A nanobody against a DUF669 domain-containing protein

The starting design was a 122-residue nanobody that met its target, a DUF669 domain-containing protein, with all three CDR loops and part of its framework. All structures and binding outcomes described here came from computation, not from measurement. Residues are numbered sequentially along each chain, not by an antibody scheme.

Target sequence: MATVSLKEITESSGRPYLPNGTYTLRIVEAERKVSSKGNDMVAVVAEVVEPTEVNGPNGFVEVGGVQVRDYPLIPSRSLKEYHKIFDLPEEFELEDYDEIADGIKGKAFKAVLYTKSEARMDEITGDPMIDPISNQPLATYRYNVERRLEAAPDHDLG

Starting nanobody: QVQLQESGGGLVQAGDSLRLSCTTSGSTIDIQAYGWFRQAPGEEREFGASIDDDGYTKYADSVKGRFTISRDNAKNTVYLQMNSLKAEDTAVYYCAAKDYPPSDDEPGPMYWGQGTQVTVSS

Folding the sequences together gives this model.
């Protein structure tokens, strides 16, 4: 008697492919940030709540809990979407934004995601990562939030 | 701002092991990757090891098989386990980090620690 679980078979130690489409995300962290180029933004770290599995090339892959990152500029259309769906102030002092960001932690929303395949880079050395057997570049996925559609109901119950 | 602090350096004999730690503080939700670099007297700073947020690691050839990088996200700490130390491993060891978004045009670490001295006597 042996149960075979495809949940134990992940594509790699890297991140899975997320098909383009609509996901329910829950914000786990949010804070004001200044980019390396001096631009004010919000760093939003969210995780996938629904769906918890997607159809991959080797069967269903577990994607619940996959982290999705979003960096709306202050101000921007992307930031306005967050303010609209969570009914946040339309006017604010920049110095007060840390408190606004704290206020969205734990909230869930529906988002349209777009996944881009790109070369896997060692961000410390700046070198591309090469598979030593095939001598081909390794790839990874970057998840982009295209749209923030609407607040989602209390999916933060665990 | 992200701040890095190394610890665990010291004087050891060839063949010994030593474990370095680097604790991060400040805004840590954005750290994509950590690295360890080292600089011997009169030499340029050189790459030793790196680890990204997916757990992928890379090592310089000179340390591969002897050094192991790991990270503990709950403690905001990155480690360098150094085994089979040699005199040529004598250097100041620096912790480094790169934040998100990694699509910035500037390659390499954004943040550096103050360094910790490792001296391996023969």
């Amino acid at each position: 008697m042996a149960t075979v679980s495809l949940k134990e078979i992940t594509e790699s130690s890297g991140r899975p492919y997320l098909p383009n489409g609509t996901y329910t995300l829950r914000i786990v962290e949010a804070e004001r940030k200044v980019s390396s180029k001096g631009n004010d933004m919000v760093a939003v770290v969210a995780e996938v709540v629904e769906p918890t599995e997607v159809n991959g090339p080797n069967g269903f892959v577990e994607v619940g809990g996959v982290q999705v990152r979003d960096y709306p500029l202050i101000p921007s259309r992307s930031l306005k979407e967050y303010h609209k769906i969570f009914d946040l102030p339309e006017e604010f002092e920049l110095e007060d934004y840390d408190e606004i960001a704290d206020g969205i932690k734990g909230k869930a929303f529906k988002a349209v995601l777009y996944t881009k395949s790109e070369a896997r880079m060692d961000e410390i050395t700046g070198d591309p990562m090469i598979d030593p057997i095939s001598n081909q570049p390794l790839a990874t996925y970057r998840y982009n939030v295209e749209r923030r559609l609407e607040a989602a109901p209390d999916h933060d119950l665990g | 701002q992200v701040q890095l602090q190394e610890s665990g350096g010291g004087l050891v004999q060839a063949g010994d092991s030593l474990r370095l730690s680097c604790t991060t503080s400040g805004s840590t939700i954005d750290i994509q990757a950590y690295g360890w670099f080292r600089q011997a007297p009169g030499e340029e700073r050189e790459f030793g090891a790196s680890i990204d947020d997916d757990g992928y690691t890379k090592y310089a050839d000179s340390v591969k098989g002897r050094f192991t990088i790991s990270r503990d996200n709950a403690k905001n700490t990155v480690y360098l386990q150094m085994n089979s130390l040699k005199a040529e491993d004598t250097a100041v060891y620096y912790c480094a980090a790169k934040d998100y978004p990694p699509s910035d045009d500037e390659p390499g670490p954004m943040y550096w620690g103050q360094g910790t001295q490792v001296t391996v006597s023969s």

CDR1 lay against the target strands bearing E29, E31, K33 and R69. CDR2 and framework residues F37 and F47 met the target loop around I124, while CDR3 reached from target S36 and Y71 across to E123.

The first design carried G35F, at a CDR1 glycine that grazed target I124. It was predicted to weaken binding greatly, and no reliable pose emerged. There was probably no room for a ring where glycine had sat.

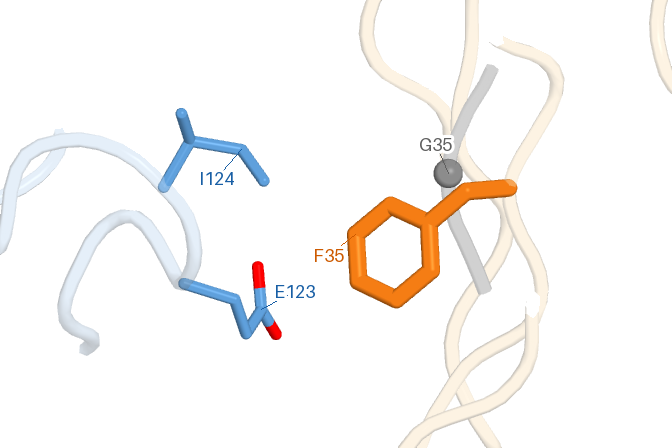
G35F near target E123 and I124, with the old side chain gray, the new one orange and target residues blue. Only one of the repeated predictions is pictured each time, with dashes for its possible hydrogen bonds; only those that persist from model to model count as bonds in the text.

Y56D replaced a CDR2 tyrosine that lay against target R120, M129 and L138. The mutation was predicted to be roughly neutral and was not kept. Aspartate gave up M129 and L138 but formed a salt bridge with R120, so charge pairing may have compensated for lost packing.

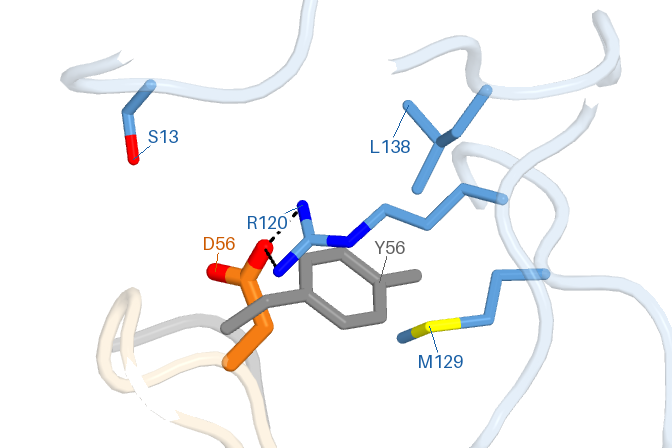
Y56D with target S13, R120, M129 and L138.

I29K and Y100W were made together. In CDR1, I29 touched target E29 and E31, and its backbone hydrogen-bonded to R69. In CDR3, Y100 contacted target R69 and Y71 and hydrogen-bonded to R15 and, through its backbone, K33. Predicted affinity decreased. Lysine retained only E29, forming no salt bridge, and tryptophan rested on R15 and R69 without the hydrogen bonds. Either loss could have been responsible.

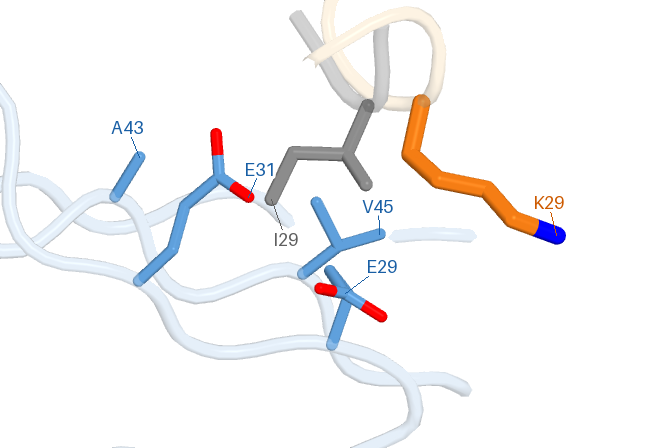
I29K with target E29, E31, A43 and V45.

Another design combined Y56D with S50Y, at a CDR2 serine that hydrogen-bonded to target D122 and touched I124. The pair was disfavored by the calculation. D56 again paired with target R120, and Y50 spread over target D122, E123, I124 and M129, but binder F47 lost contact with I124. Since Y56D alone had been neutral, the bulky tyrosine was the likelier cause, perhaps disturbing the fit around I124.

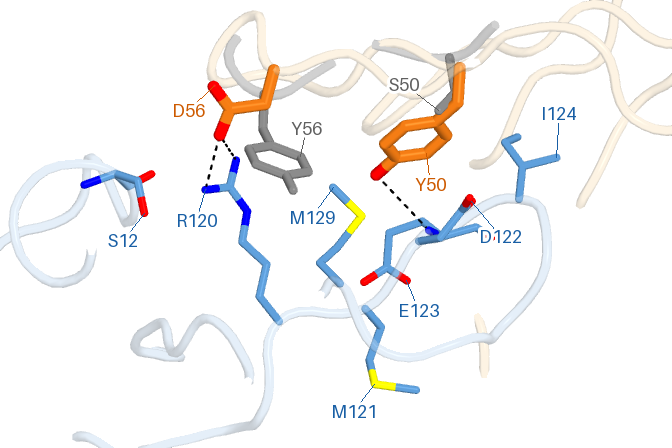
S50Y and Y56D with target R120, D122, E123, I124 and M129.

Y100Q, on its own, removed the aromatic ring that lay against target R69 and Y71. This was expected to reduce affinity. Glutamine made a hydrogen bond to R69 but kept none of the former contacts, suggesting that a flexible amide could not stand in for the ring and its hydroxyl.

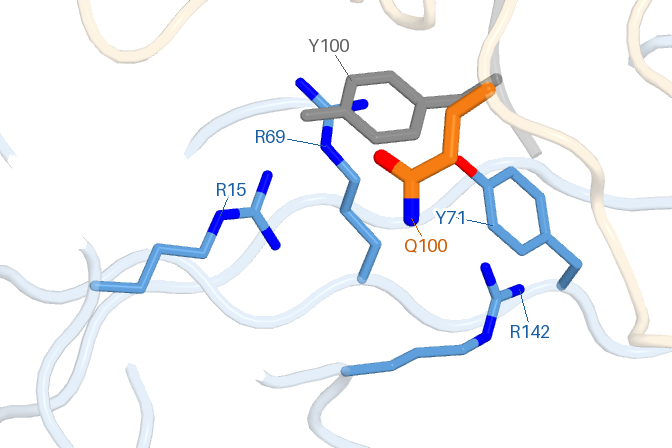
Y100Q with target R15, R69, Y71 and R142.

Y56K changed the tyrosine beside target R120, while P101L replaced a CDR3 proline resting on target Y71. Together they were predicted to be strongly deleterious, and the complex could not be modelled with confidence. Lysine may have been repelled by R120, or losing proline may have loosened CDR3.

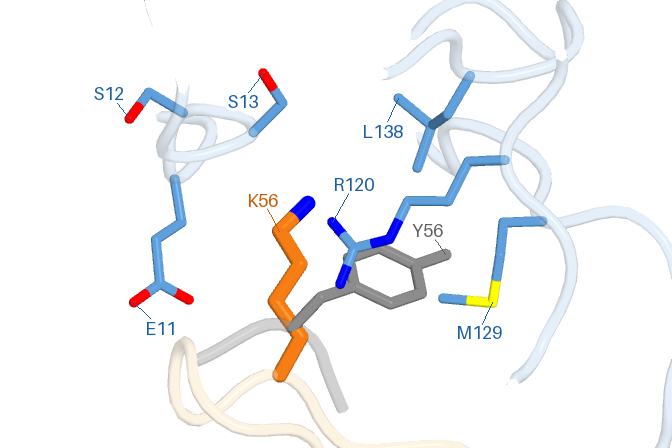
Y56K with target S13, R120, M129 and L138.

D53Y and D104E altered two aspartates, the first salt-bridged to target R15 from CDR2, the second hydrogen-bonded to target S36 from CDR3. The combination was predicted to weaken binding. Y53 only brushed target Q67, and E104 lay against target K37 without a salt bridge. Two polar interactions had been traded for looser contact, which plausibly accounted for the result.

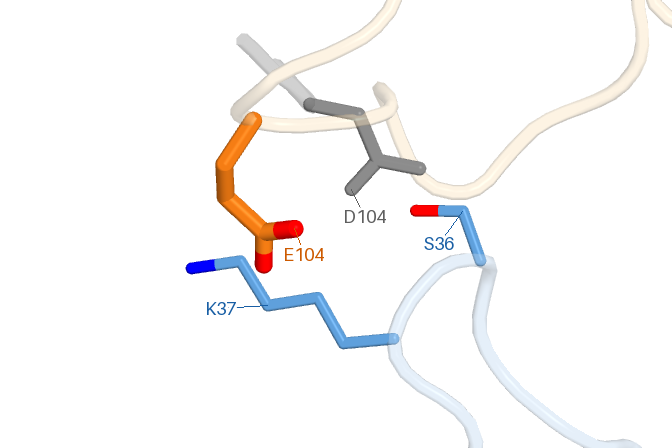
D104E with target S36 and K37.

Y34V was paired with P109V. Y34 in CDR1 had only slight contact with target I124, and P109 in CDR3 packed against that same residue. Predicted affinity increased, and this became the working design. Binder V34 remained marginal, but V109 now lay against target S36, and the backbone of binder P102 gained a hydrogen bond to target R142. CDR3 appeared to have settled into a better position.

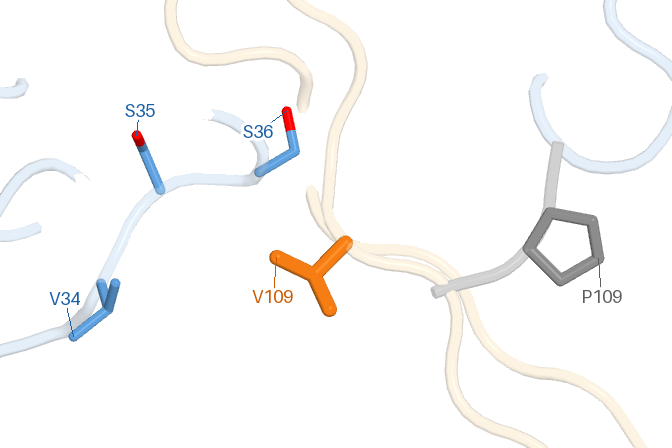
P109V with target V34, S35 and S36, the old binder laid onto the new pose.

V34Y then restored the original tyrosine where the binder's valine skimmed target I124. The reversal was favored by the calculation and was carried forward. Tyrosine made equally little contact, so the interface did not explain the gain. The working design now differed from the start only by P109V, which isolated that mutation as beneficial in the predictions.

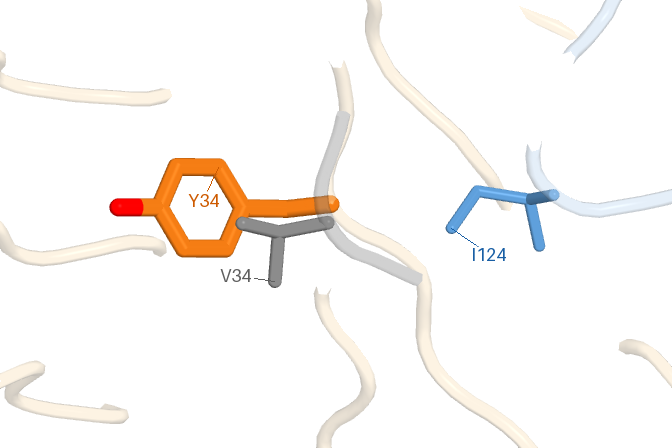
V34Y with target I124.

D99Q and E106W were both in CDR3. D99 formed a salt bridge with target K33, and E106 hydrogen-bonded to target S35 and S36 and to the backbone of S36 and K37. Predicted affinity decreased sharply, with no dependable pose. Removing both carboxylates probably cost the loop its polar anchors, although their separate shares were unknown.

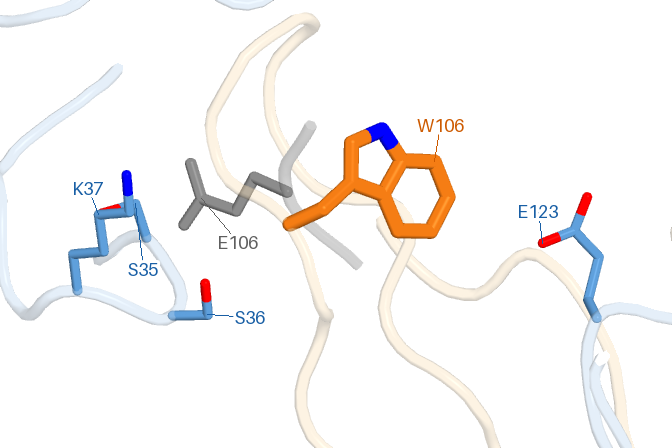
E106W with target S35, S36, K37 and E123.

D30L replaced a CDR1 aspartate that touched target K33, hydrogen-bonded to Y71 and formed a salt bridge with R69. It was predicted to strengthen binding and joined the working design. Leucine made no lasting contact, but binder I29 gained packing on target V45, and binder Y100 gained a hydrogen bond to R69. The benefit therefore seemed indirect, perhaps because the aspartate's departure let its neighbors fit better.

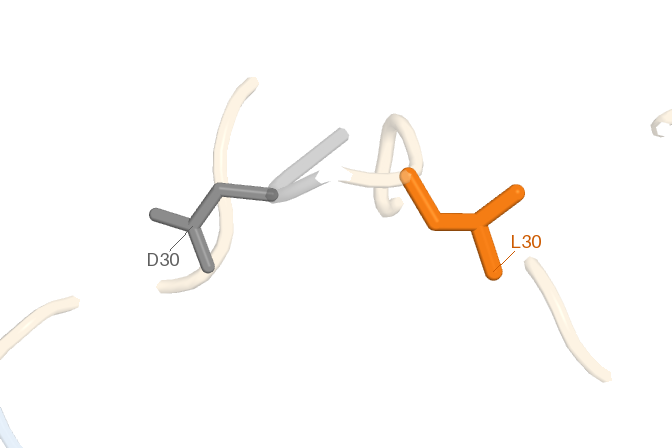
D30L, with the old binder laid onto the new pose and no target residue close enough to be drawn.

D54S and D105S exchanged two aspartates for serine. D54 in CDR2 was by then salt-bridged to target R120, whereas D105 in CDR3 hardly reached target K37. The pair was expected to enhance affinity, and both were retained. The serines made only glancing contacts, while binder V109 added packing on target S35. Shedding negative charge may have helped against this acidic target, but neither mutation could be credited alone.

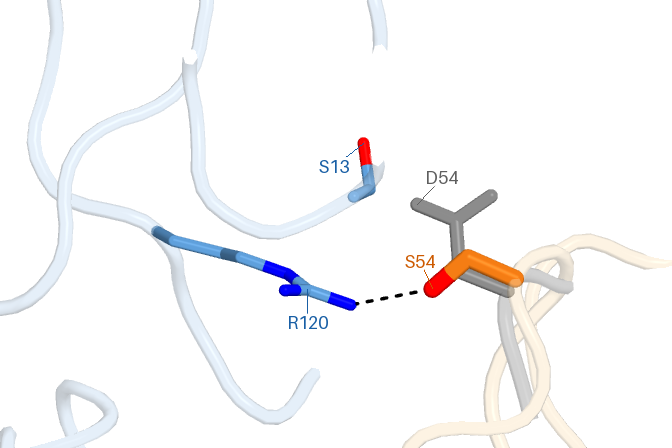
D54S with target S13 and R120.

I29T put a smaller, polar residue in place of the isoleucine now nestled among target E29, E31, A43 and V45. The calculation strongly disfavored it. Threonine touched only E29, and binder T28 lost hydrogen bonds it had acquired to E29 and E31, while binder L30 moved onto target E31, K33 and A43. As lysine had also kept only E29, isoleucine's nonpolar bulk probably held CDR1 in place.

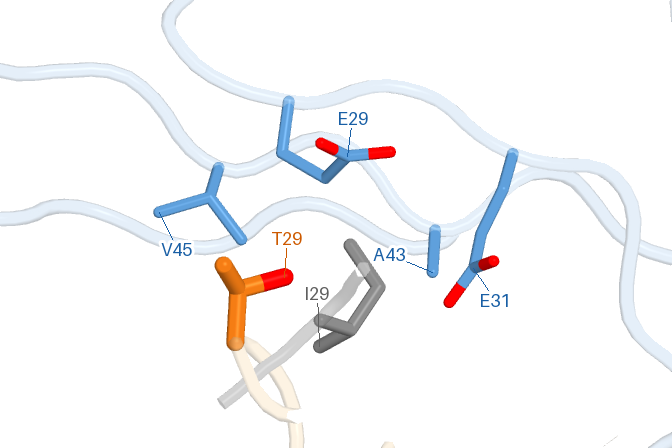
I29T with target E29, E31, A43 and V45.

Y56F and Y100N changed the tyrosine lying on target R120 and M129 and the one packed against and hydrogen-bonded to target R69. The design was expected to reduce affinity substantially. Phenylalanine kept its partners and added target L138, and asparagine still bonded to R69, but binder T28 again lost its hydrogen bonds. Local contacts explained little, though the earlier Y100Q result cast suspicion on losing the ring at position 100.

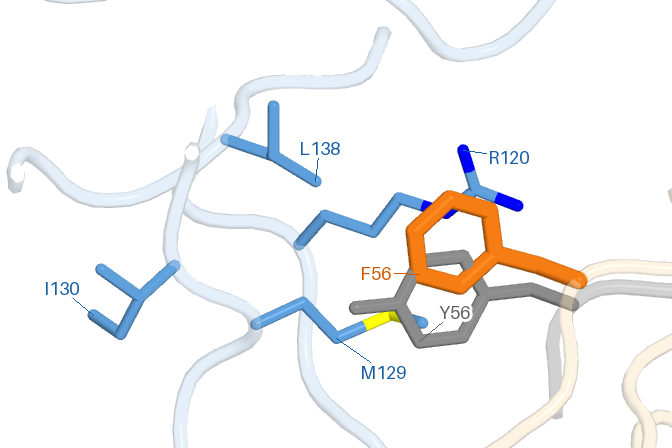
Y56F with target R120, M129, I130 and L138.

P101L was combined with Y111F. P101 now lay on target E123, its backbone hydrogen-bonded to R142, while Y111 in CDR3 was only just within reach of target K33. These mutations were predicted to weaken binding severely. Leucine merely grazed target S36 and Y71, and F111 made no stable contact. Binder Y100 lost its hydrogen bond to target R69, and binder E106 its bonds to target S36. Both designs containing P101L fared poorly, suggesting that proline organized CDR3, although it was never changed alone.

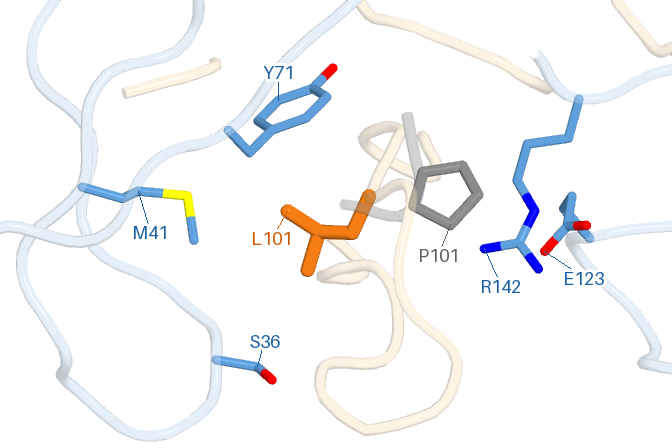
P101L with target S36, M41, Y71, E123 and R142.

The best design overall carried D30L, D54S, D105S and P109V. Its interface was modelled with confidence, and its predicted binding was far stronger than that of the start.

Final nanobody: QVQLQESGGGLVQAGDSLRLSCTTSGSTILIQAYGWFRQAPGEEREFGASIDDSGYTKYADSVKGRFTISRDNAKNTVYLQMNSLKAEDTAVYYCAAKDYPPSDSEPGVMYWGQGTQVTVSS

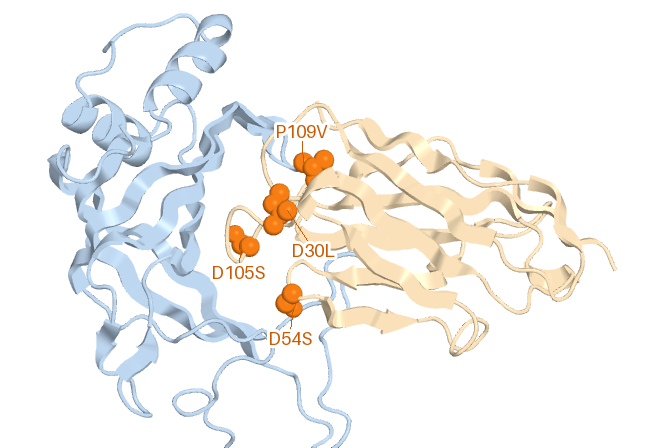
The final complex, with the target pale blue, the binder pale orange and side chains that differ from the start as orange spheres.

The predictions favored a binder that held several patches of this target together. On the strands, they favored nonpolar I29 against target A43 and V45, flanked by T28 hydrogen-bonding to target E29 and E31, and tyrosine at binder position 100 against target R69. Around target I124, small G35 and S50 were preferred alongside the rings of F37 and F47. Binder position 56, beside target R120, accepted tyrosine or aspartate. In CDR3, valine at 109 suited target S35 and S36, and the best design kept P101 by target E123 and R142, with acidic D99 and E106 engaging target K33 and the S35 to K37 segment.

The predictions argued against aromatic bulk at binder positions 35 and 50, a polar residue at 29 and an amide at 100. On the weaker evidence of paired mutations, they also discouraged lysine at 56 and replacing D99, P101 or E106. Not every salt bridge was worth keeping: leucine was favored over aspartate at binder position 30, as were serines at 54 and 105 together.